Scientist: The target is a DUF771 domain-containing protein from Bacillaceae, possibly just one domain of it: MSKVWWSMQDLKERTGYSEDWLKENILLHPRYRQMLDLENGGFVYYPERKGERWCFIASQMEEFLQKHFRDIFTKKGDTHANQKPLVR

The starting binder is an antibody Fv: VH: QVQLVQSGAEVKKPGSSVKVSCKASGGSSDNYLISWVRQAPGQGLEYLGWILIAIALGKYNEKFKGRVTITADKSTSTAYMELSSLRSEDTAVYYCARAELPSDDEWRVEYWGQGTMVTVSS VL: DVVMTQSPLSLPVTLGQPASISCRSSQSLLYDDGNSNLYWFQQRPGQSPRRLIYKVSNRISGVPDRFSGSGSGTDFTLKISRVEAEDVGVYYCMQSYRSPRTFGQGTKLEIK

Computed backbone of the complex, before any changes:
């Protein structure tokens, strides 16, 4: 029914944040990097070679964002305090 | 329901290459991961690498980087593992395994091929 | 690489009795969310491996409830509450916390 795979564009559209913000605060953040990586049993494909793209298992990424909402979005200050709610 | 059938046993000389195939039947989606694992006679399991079929992207165990290539052909539902510059210590049974992507309420179901014996001898 | 160490390597058990297999990792497998990517596999004689348990304690569909997993951090255990004849084989733990994925050396379960 829904997409099984999200692209970086899908993640940007669903969260309302830029790619750079998502990388800094979530995808490459030391707190999350290891557990998110598909290599380590997570649900994010981290590009490694030229031309590769980011890919996300949609259901797992959505669950992760919901579980970690307070830690990710409130700890990084109020610039995102009035952002739209995460898409369900 | 999903069945994985691997290519037949092979006997190879040192320095040559082998390409093992793993053909899936019974599956209905391209949303799965194929892993390759080997088992030397009388020994444990060793991980080679994996590929995501839908996007043709994957990663290899650094121990085998430069010698292992993992690919897939979606039109035939077949994954391949090629190991080059074979040595006697590469003698093993090579397994493919298919893990379905998780649904909302289930974790990945995993299916295994029957194994392919590769013997490297002079 | 993360080294996975199993104990015992050989486990003779009487039918109907419990069995317990230990797995220790050379570094913590604990993520910040409290999860650990620790898996258990079974390989019956002459067969391919199959996954039994994912993320420490969760049984794969079709795995009997006499199998249970527990542990955290570096120390993990697979238990079989009552061993049956079909449980004969080699059991492996595997970590998927840090690349490359690595297996323990295996525990051979036998009926004595």
């Amino acid at each position: 029914m829904s997409k099984v795979w999200w692209s970086m564009q899908d993640l940007k559209e669903r969260t309302g944040y830029s790619e750079d913000w998502l990388k800094e605060n979530i995808l490459l953040h030391p707190r999350y990097r290891q557990m998110l990586d598909l290599e380590n049993g997570g649900f994010v494909y981290y590009p490694e070679r030229k031309g590769e793209r980011w890919c996300f298992i949609a259901s797992q990424m959505e669950e992760f964002l919901q579980k970690h909402f307070r830690d990710i979005f409130t700890k990084k200050g109020d610039t995102h305090a009035n952002q739209k709610p995460l898409v369900r | 329901q999903v069945q994985l059938v691997q290519s037949g046993a092979e006997v190879k000389k040192p320095g040559s290459s082998v390409k093992v195939s793993c053909k899936a039947s019974g599956g209905s989606s391209d949303n799965y991961l194929i892993s390759w694992v080997r088992q030397a006679p009388g020994q444990g399991l060793e991980y080679l690498g994996w590929i995501l079929i839908a996007i043709a992207l994957g990663k290899y165990n650094e121990k085998f980087k430069g010698r292992v290539t993992i690919t897939a052909d979606k039109s035939t539902s077949t994954a391949y593992m090629e190991l080059s510059s074979l040595r006697s210590e590469d003698t093993a049974v090579y397994y493919c395994a298919r893990a379905e992507l998780p649904s909302d309420d289930e974790w990945r179901v995993e299916y295994w091929g029957q194994g392919t014996m590769v013997t490297v001898s002079s | 690489d993360v080294v996975m160490t199993q104990s015992p390597l050989s486990l003779p058990v009487t039918l109907g009795q419990p069995a317990s297999i230990s797995c220790r990792s050379s570094q913590s497998l604990l993520y910040d969310d409290g999860n650990s990517n620790l898996y258990w596999f079974q390989q019956r004689p002459g067969q391919s491996p199959r996954r039994l348990i994912y993320k420490v304690s969760n049984r794969i569909s079709g795995v009997p409830d006499r199998f249970s997993g527990s542990g955290s951090g570096t120390d993990f255990t697979l238990k079989i509450s009552r061993v049956e004849a079909e449980d004969v084989g080699v059991y492996y733990c595997m970590q998927s916390y840090r690349s490359p994925r690595t297996f323990g050396q295996g525990t051979k379960l036998e009926i004595k």

Where do they meet?

Colleague: The structures and binding outcomes here are all computed, not measured. Numbering runs sequentially along each chain, and antibody residues are marked heavy or light.

The site is mostly loops. Heavy CDR-H2 lies against target Trp5, Leu38, Glu39 and Tyr45, while CDR-H3 reaches Trp5, Ile57 and Gln60. Light CDR-L1 rests on the target's helical Gln34 and Met35, and CDR-L3 hydrogen-bonds to the loop from Glu39 to Gly41.

Scientist: What does heavy Ala54→Ser do?

Colleague: It is predicted to be neutral, so the starting design remains the incumbent. In CDR-H2, alanine only grazes target Trp5, whereas serine hydrogen-bonds to it. Light-chain contacts with target Arg31, Gln34 and Asn40 drop away, perhaps offsetting that bond.

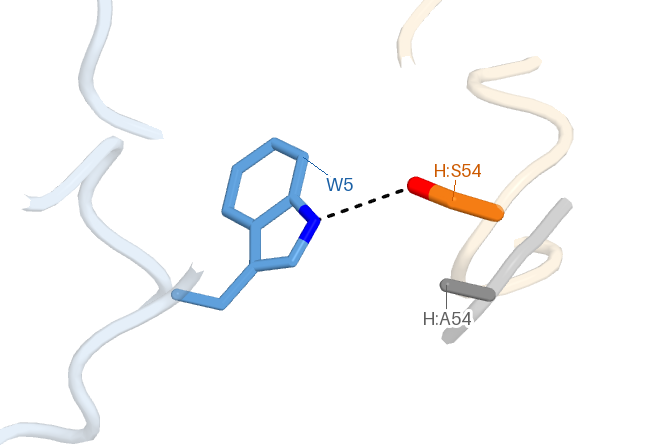
Heavy Ala54→Ser beside target Trp5, with the old side chain gray, the new one orange and the target residue blue. Only one of the repeated predictions is pictured each time, with dashes for its possible hydrogen bonds; only those that persist from model to model count as bonds in the text.

Scientist: And light Asp32→Glu?

Colleague: The prediction is about level, and the mutation is not kept. This CDR-L1 aspartate already rests against target Arg31, and the longer glutamate adds a salt bridge. Such pairs compete with water, which may explain the lack of benefit.

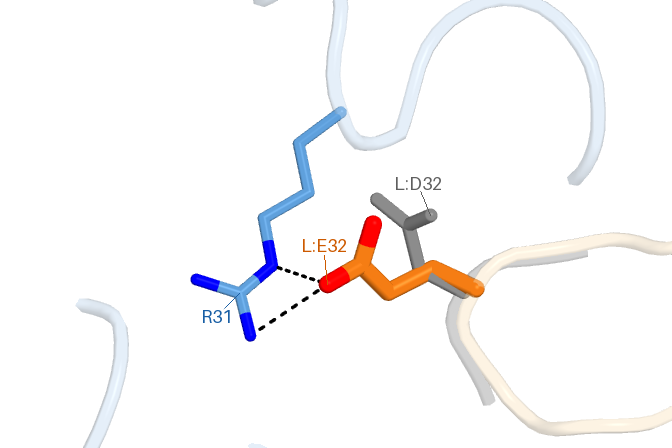
Light Asp32→Glu with target Arg31.

Scientist: How does heavy Lys59→Leu fare?

Colleague: It comes out behind in the prediction. The CDR-H2 lysine lies along target Glu39 and Tyr45 and hydrogen-bonds to the Tyr46 backbone. Leucine's side chain cannot donate that bond, a plausible cause, though the variant has no reliable pose to confirm it.

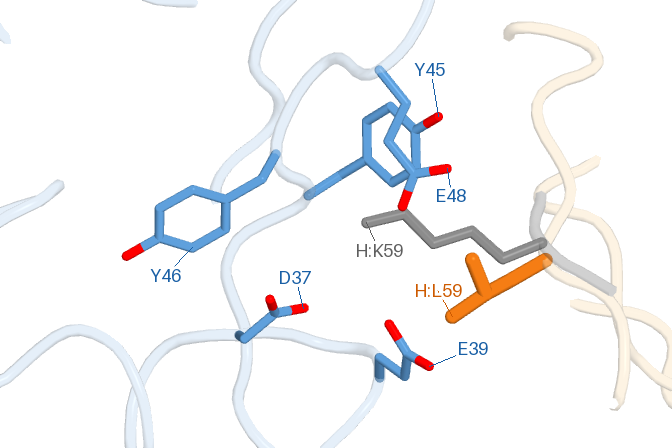
Heavy Lys59→Leu among target Asp37, Glu39, Tyr45, Tyr46 and Glu48.

Scientist: What about heavy Lys59→Asn?

Colleague: That is a predicted loss too. Asparagine can donate hydrogen bonds, but may be too short to reach target Tyr46 as lysine does. Its placement is uncertain.

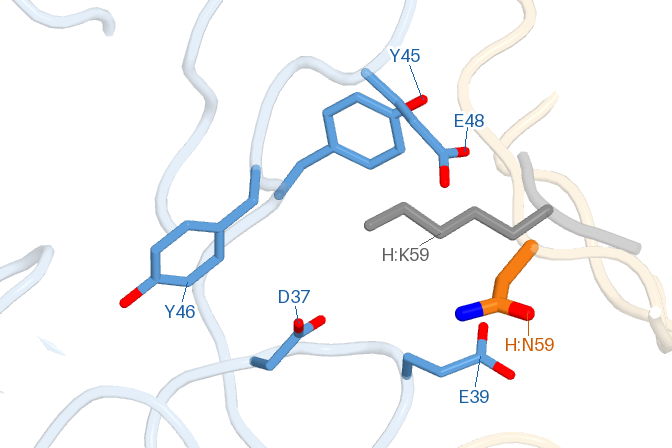
Heavy Lys59→Asn laid onto the earlier pose, near target Glu39, Tyr45, Tyr46 and Glu48.

Scientist: What happens with light Tyr97→Leu?

Colleague: It is predicted to diminish binding. This CDR-L3 tyrosine bonds to target Asn40 through its backbone, which leucine could also do. With no dependable pose for the variant, the contacts leave the loss unexplained.

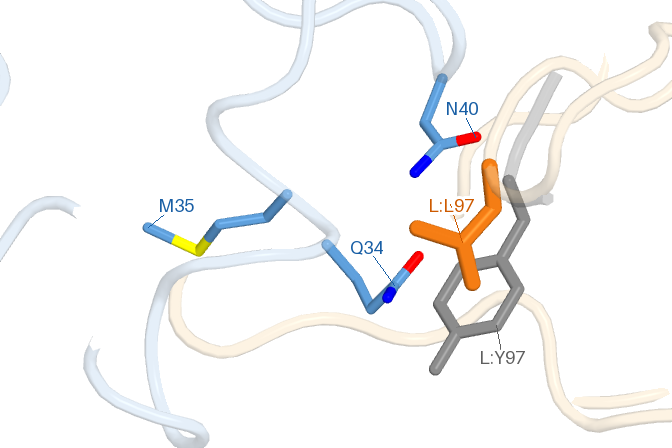
Light Tyr97→Leu laid onto the earlier pose, with target Gln34, Met35 and Asn40.

Scientist: And light Tyr39→Ser?

Colleague: It roughly ties with the incumbent by the score and is set aside. Neither residue at this CDR-L1 position steadily touches the target. Elsewhere, heavy Lys59 gains packing against target Glu48, while contacts with Val4, Gln34 and Glu39 are lost.

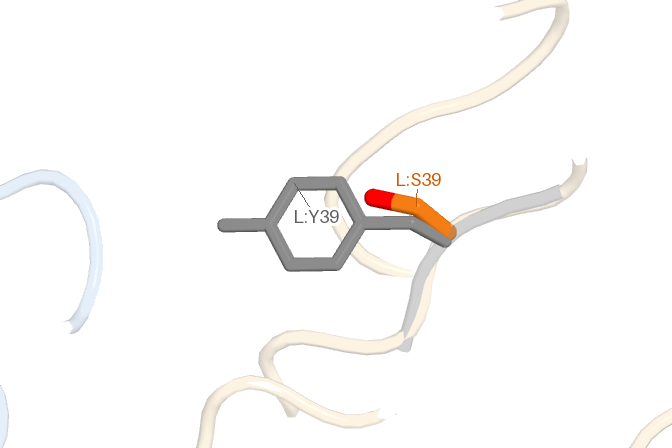
Light Tyr39→Ser, with the old binder laid onto the new pose and no target residue close enough to draw.

Scientist: Where does light Pro100→Ile land?

Colleague: It is inferior by the score. Proline only brushes target Glu39, and the isoleucine variant cannot be placed with confidence. Proline's ring restricts the backbone, so it may hold CDR-L3 in shape for its neighbours' hydrogen bonds.

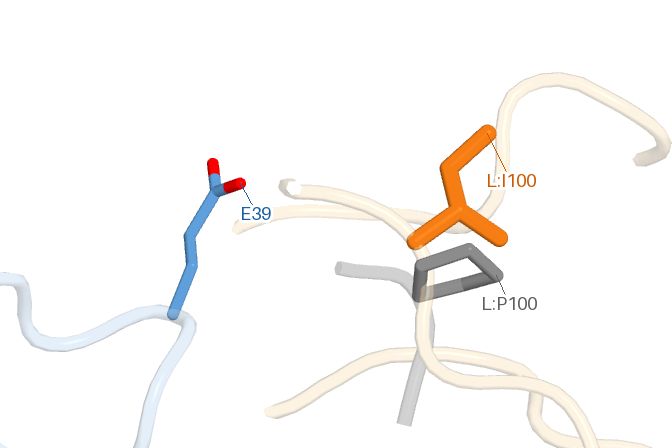
Light Pro100→Ile next to target Glu39.

Scientist: What comes of heavy Leu101→Trp?

Colleague: The mutation is predicted to be deleterious. This CDR-H3 leucine nestles against target Trp5 and Ile57, a hydrophobic patch. Tryptophan is also hydrophobic but may be too bulky there, although the resulting arrangement is unresolved.

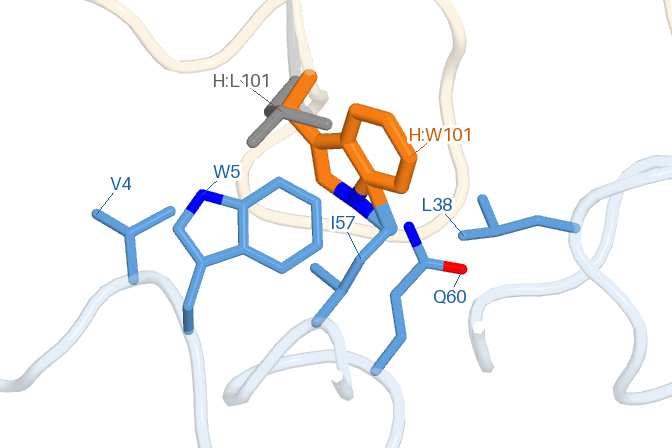
Heavy Leu101→Trp amid target Val4, Trp5, Leu38, Ile57 and Gln60.

Scientist: How about heavy Asp105→Gly?

Colleague: It brings a large predicted gain and becomes the incumbent. The CDR-H3 aspartate has no lasting target contact, whereas glycine's backbone hydrogen-bonds to target Gln60. Heavy Trp107 also gains a bond to the target Gly41 backbone, while light Ser96 settles against target Asn40 and heavy Lys59 against Glu48. Glycine allows backbone angles that other residues resist, so the loop may fit more closely, though removing the charge could also matter.

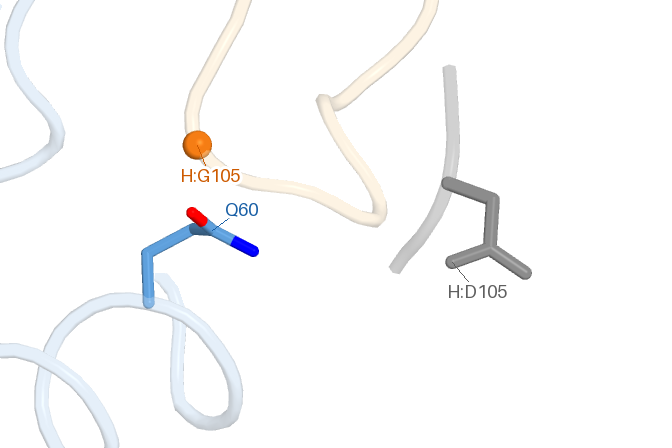
Heavy Asp105→Gly with target Gln60, the old binder laid onto the new pose.

Scientist: On that background, what does heavy Lys59→Trp do?

Colleague: It comes out far behind in the prediction. Here lysine lies against target Tyr45 and Glu48 and still bonds to the Tyr46 backbone. No trustworthy pose emerges for tryptophan, but a broad, rigid ring probably cannot imitate a slender chain with a charged tip.

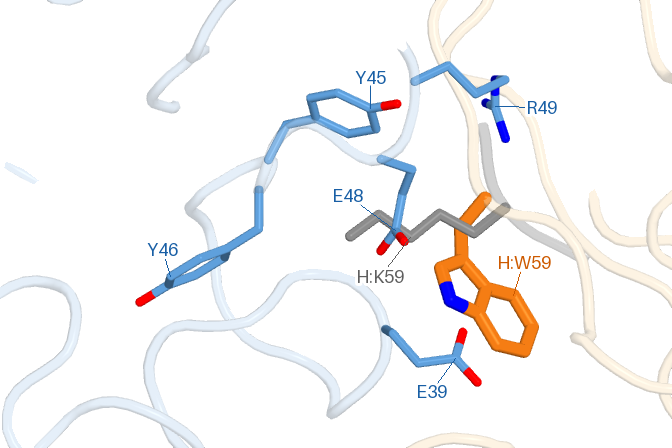
Heavy Lys59→Trp among target Glu39, Tyr45, Tyr46, Glu48 and Arg49.

Scientist: And heavy Gly58→Asn?

Colleague: The predicted loss is large. This CDR-H2 glycine hydrogen-bonds through its backbone to target Tyr45 and Arg49. Adding a side chain may crowd that close approach or alter the backbone's shape, but the variant's geometry is too uncertain to tell.

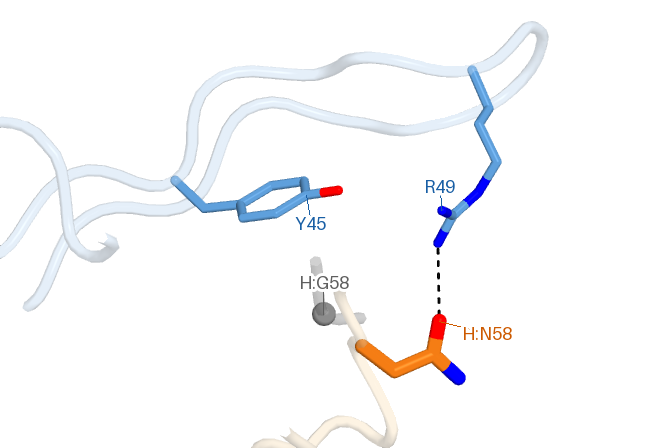
Heavy Gly58→Asn beside target Tyr45 and Arg49.

Scientist: What about light Ser96→Arg?

Colleague: It is predicted to boost binding and is carried forward. In the incumbent, this CDR-L3 serine bonds to the backbone of target Glu39 and Asn40. Arginine bonds to the backbone of Leu38 and Glu39, and extends the packing from Asn40 to Gly41 as well. Its long chain and hydrogen-bond donors seem to suit this loop's carbonyls, even though light Arg101 gives up its own bond to the target Glu39 backbone.

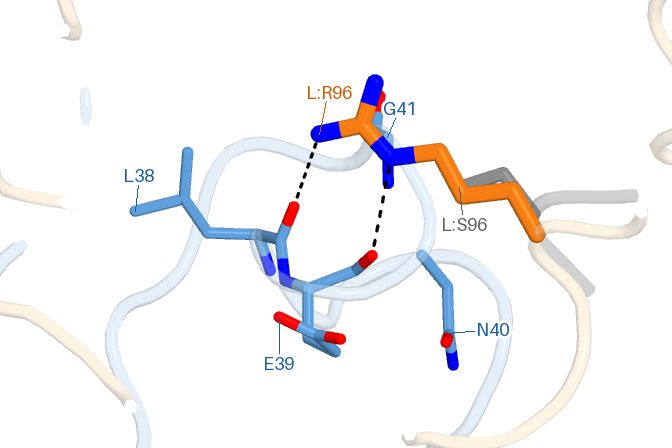
Light Ser96→Arg with target Leu38, Glu39, Asn40 and Gly41.

Scientist: How do light Tyr97→Met and light Arg101→Lys do together?

Colleague: The pair is predicted to be neutral, and the incumbent stands. Both CDR-L3 positions keep their roles: methionine makes the backbone bond to target Asn40, and lysine preserves the salt bridge to Glu39. So the tyrosine ring looks dispensable in this setting, despite the earlier result with leucine.

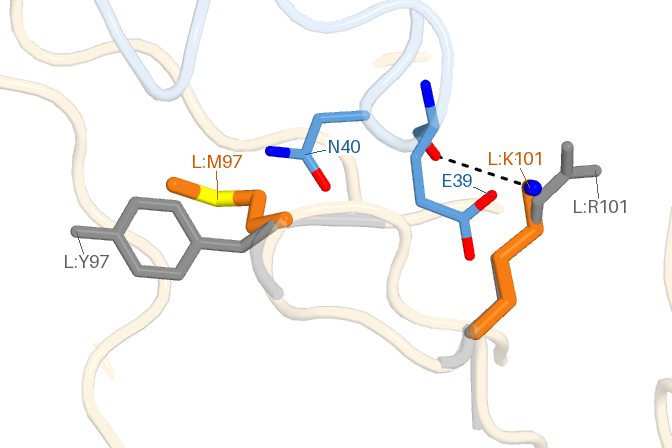
Light Tyr97→Met and light Arg101→Lys beside target Glu39 and Asn40.

Scientist: And heavy Ile55→Leu with heavy Ser103→Val?

Colleague: This variant comes out ahead in the prediction, and both mutations join the incumbent. In CDR-H2, leucine covers target Trp5 and Cys55 just as isoleucine does. In CDR-H3, valine, like serine, only skims target Gln60. Elsewhere, heavy Glu62 no longer sits close to target Glu48, which may relieve repulsion between like charges. The local contacts do not explain the gain, and neither mutation can be credited alone.

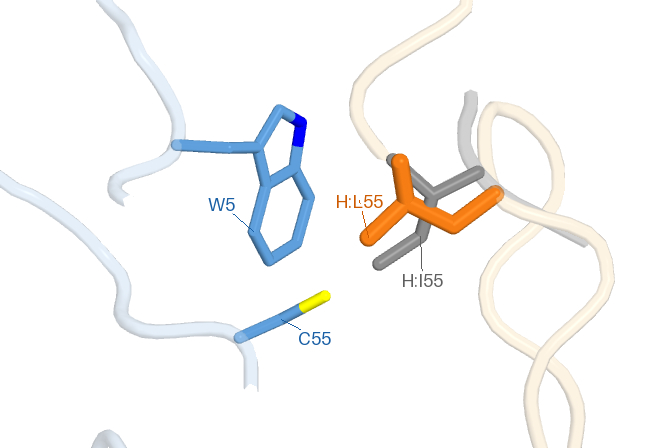
Heavy Ile55→Leu with target Trp5 and Cys55.

Scientist: What does heavy Lys59→Asn do in this incumbent?

Colleague: It is again predicted to be deleterious. Lysine now has a salt bridge to target Glu48, alongside its packing and its bond to the Tyr46 backbone. Asparagine retains only the packing against Glu48, and heavy Trp50 stops packing against target Glu39. That supports the inference that both reach and positive charge matter here.

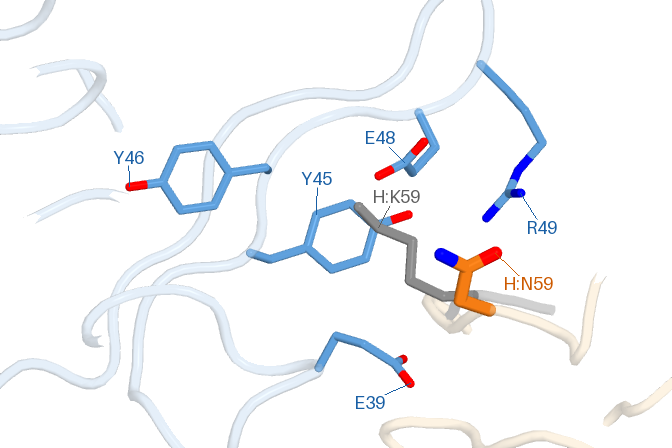
Heavy Lys59→Asn among target Glu39, Tyr45, Tyr46, Glu48 and Arg49.

Scientist: And heavy Ala99→Leu?

Colleague: The prediction is essentially unchanged, so alanine stays. Neither residue at this CDR-H3 position engages the target consistently, so the added bulk apparently has nothing there to grip.

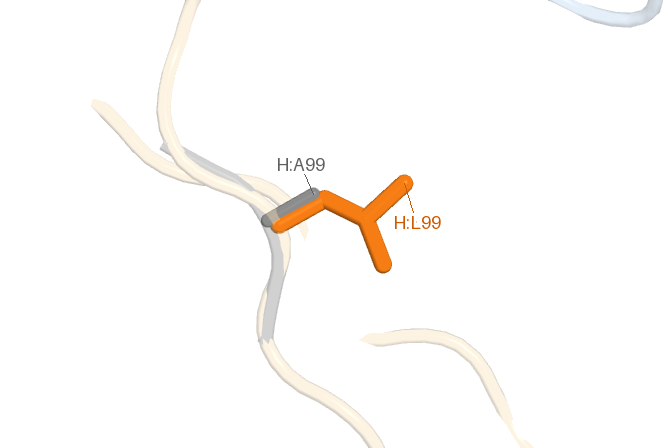
Heavy Ala99→Leu, with no target residue near enough to draw.

Scientist: Which design is best overall?

Colleague: The one carrying heavy Ile55→Leu, heavy Ser103→Val, heavy Asp105→Gly and light Ser96→Arg. It is far superior to the start by the score, and its interface is predicted with confidence.

Its sequence is: VH: QVQLVQSGAEVKKPGSSVKVSCKASGGSSDNYLISWVRQAPGQGLEYLGWILIALALGKYNEKFKGRVTITADKSTSTAYMELSSLRSEDTAVYYCARAELPVDGEWRVEYWGQGTMVTVSS VL: DVVMTQSPLSLPVTLGQPASISCRSSQSLLYDDGNSNLYWFQQRPGQSPRRLIYKVSNRISGVPDRFSGSGSGTDFTLKISRVEAEDVGVYYCMQRYRSPRTFGQGTKLEIK

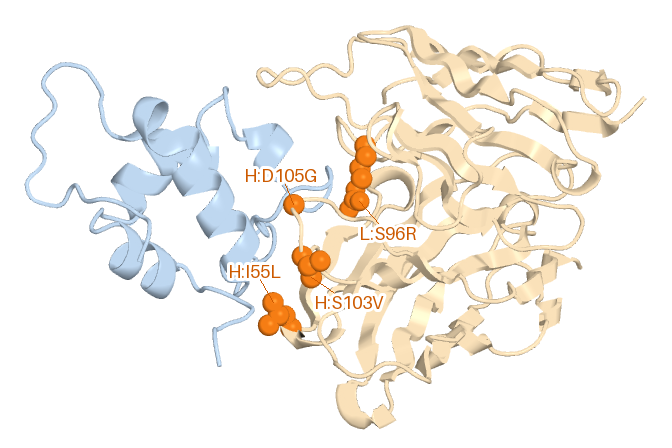
The whole final complex, with the target pale blue, the binder pale orange and side chains that differ from the start as orange spheres.

Scientist: So what does this target want from a binder?

Colleague: The predictions favor medium-sized hydrophobic side chains around target Trp5, Cys55 and Ile57, supplied by heavy Leu52, Leu55 and Leu101, with the aromatic heavy Trp50 and Trp107 against target Leu38. They favor long, positive side chains along the acidic loops: heavy Lys59 for target Glu48 and the Tyr46 backbone, light Arg96 for the backbone of target Leu38 and Glu39, and arginine or lysine at light 101 for Glu39's charge. They also favor glycine at heavy 58, by target Tyr45 and Arg49, and at heavy 105, by target Gln60, where the antibody's backbone makes the bonds.

They disfavor replacing heavy Lys59, heavy Gly58 or light Pro100, putting tryptophan at heavy 101, or putting leucine at light 97. An extra hydrogen bond or salt bridge alone does not assure a predicted gain.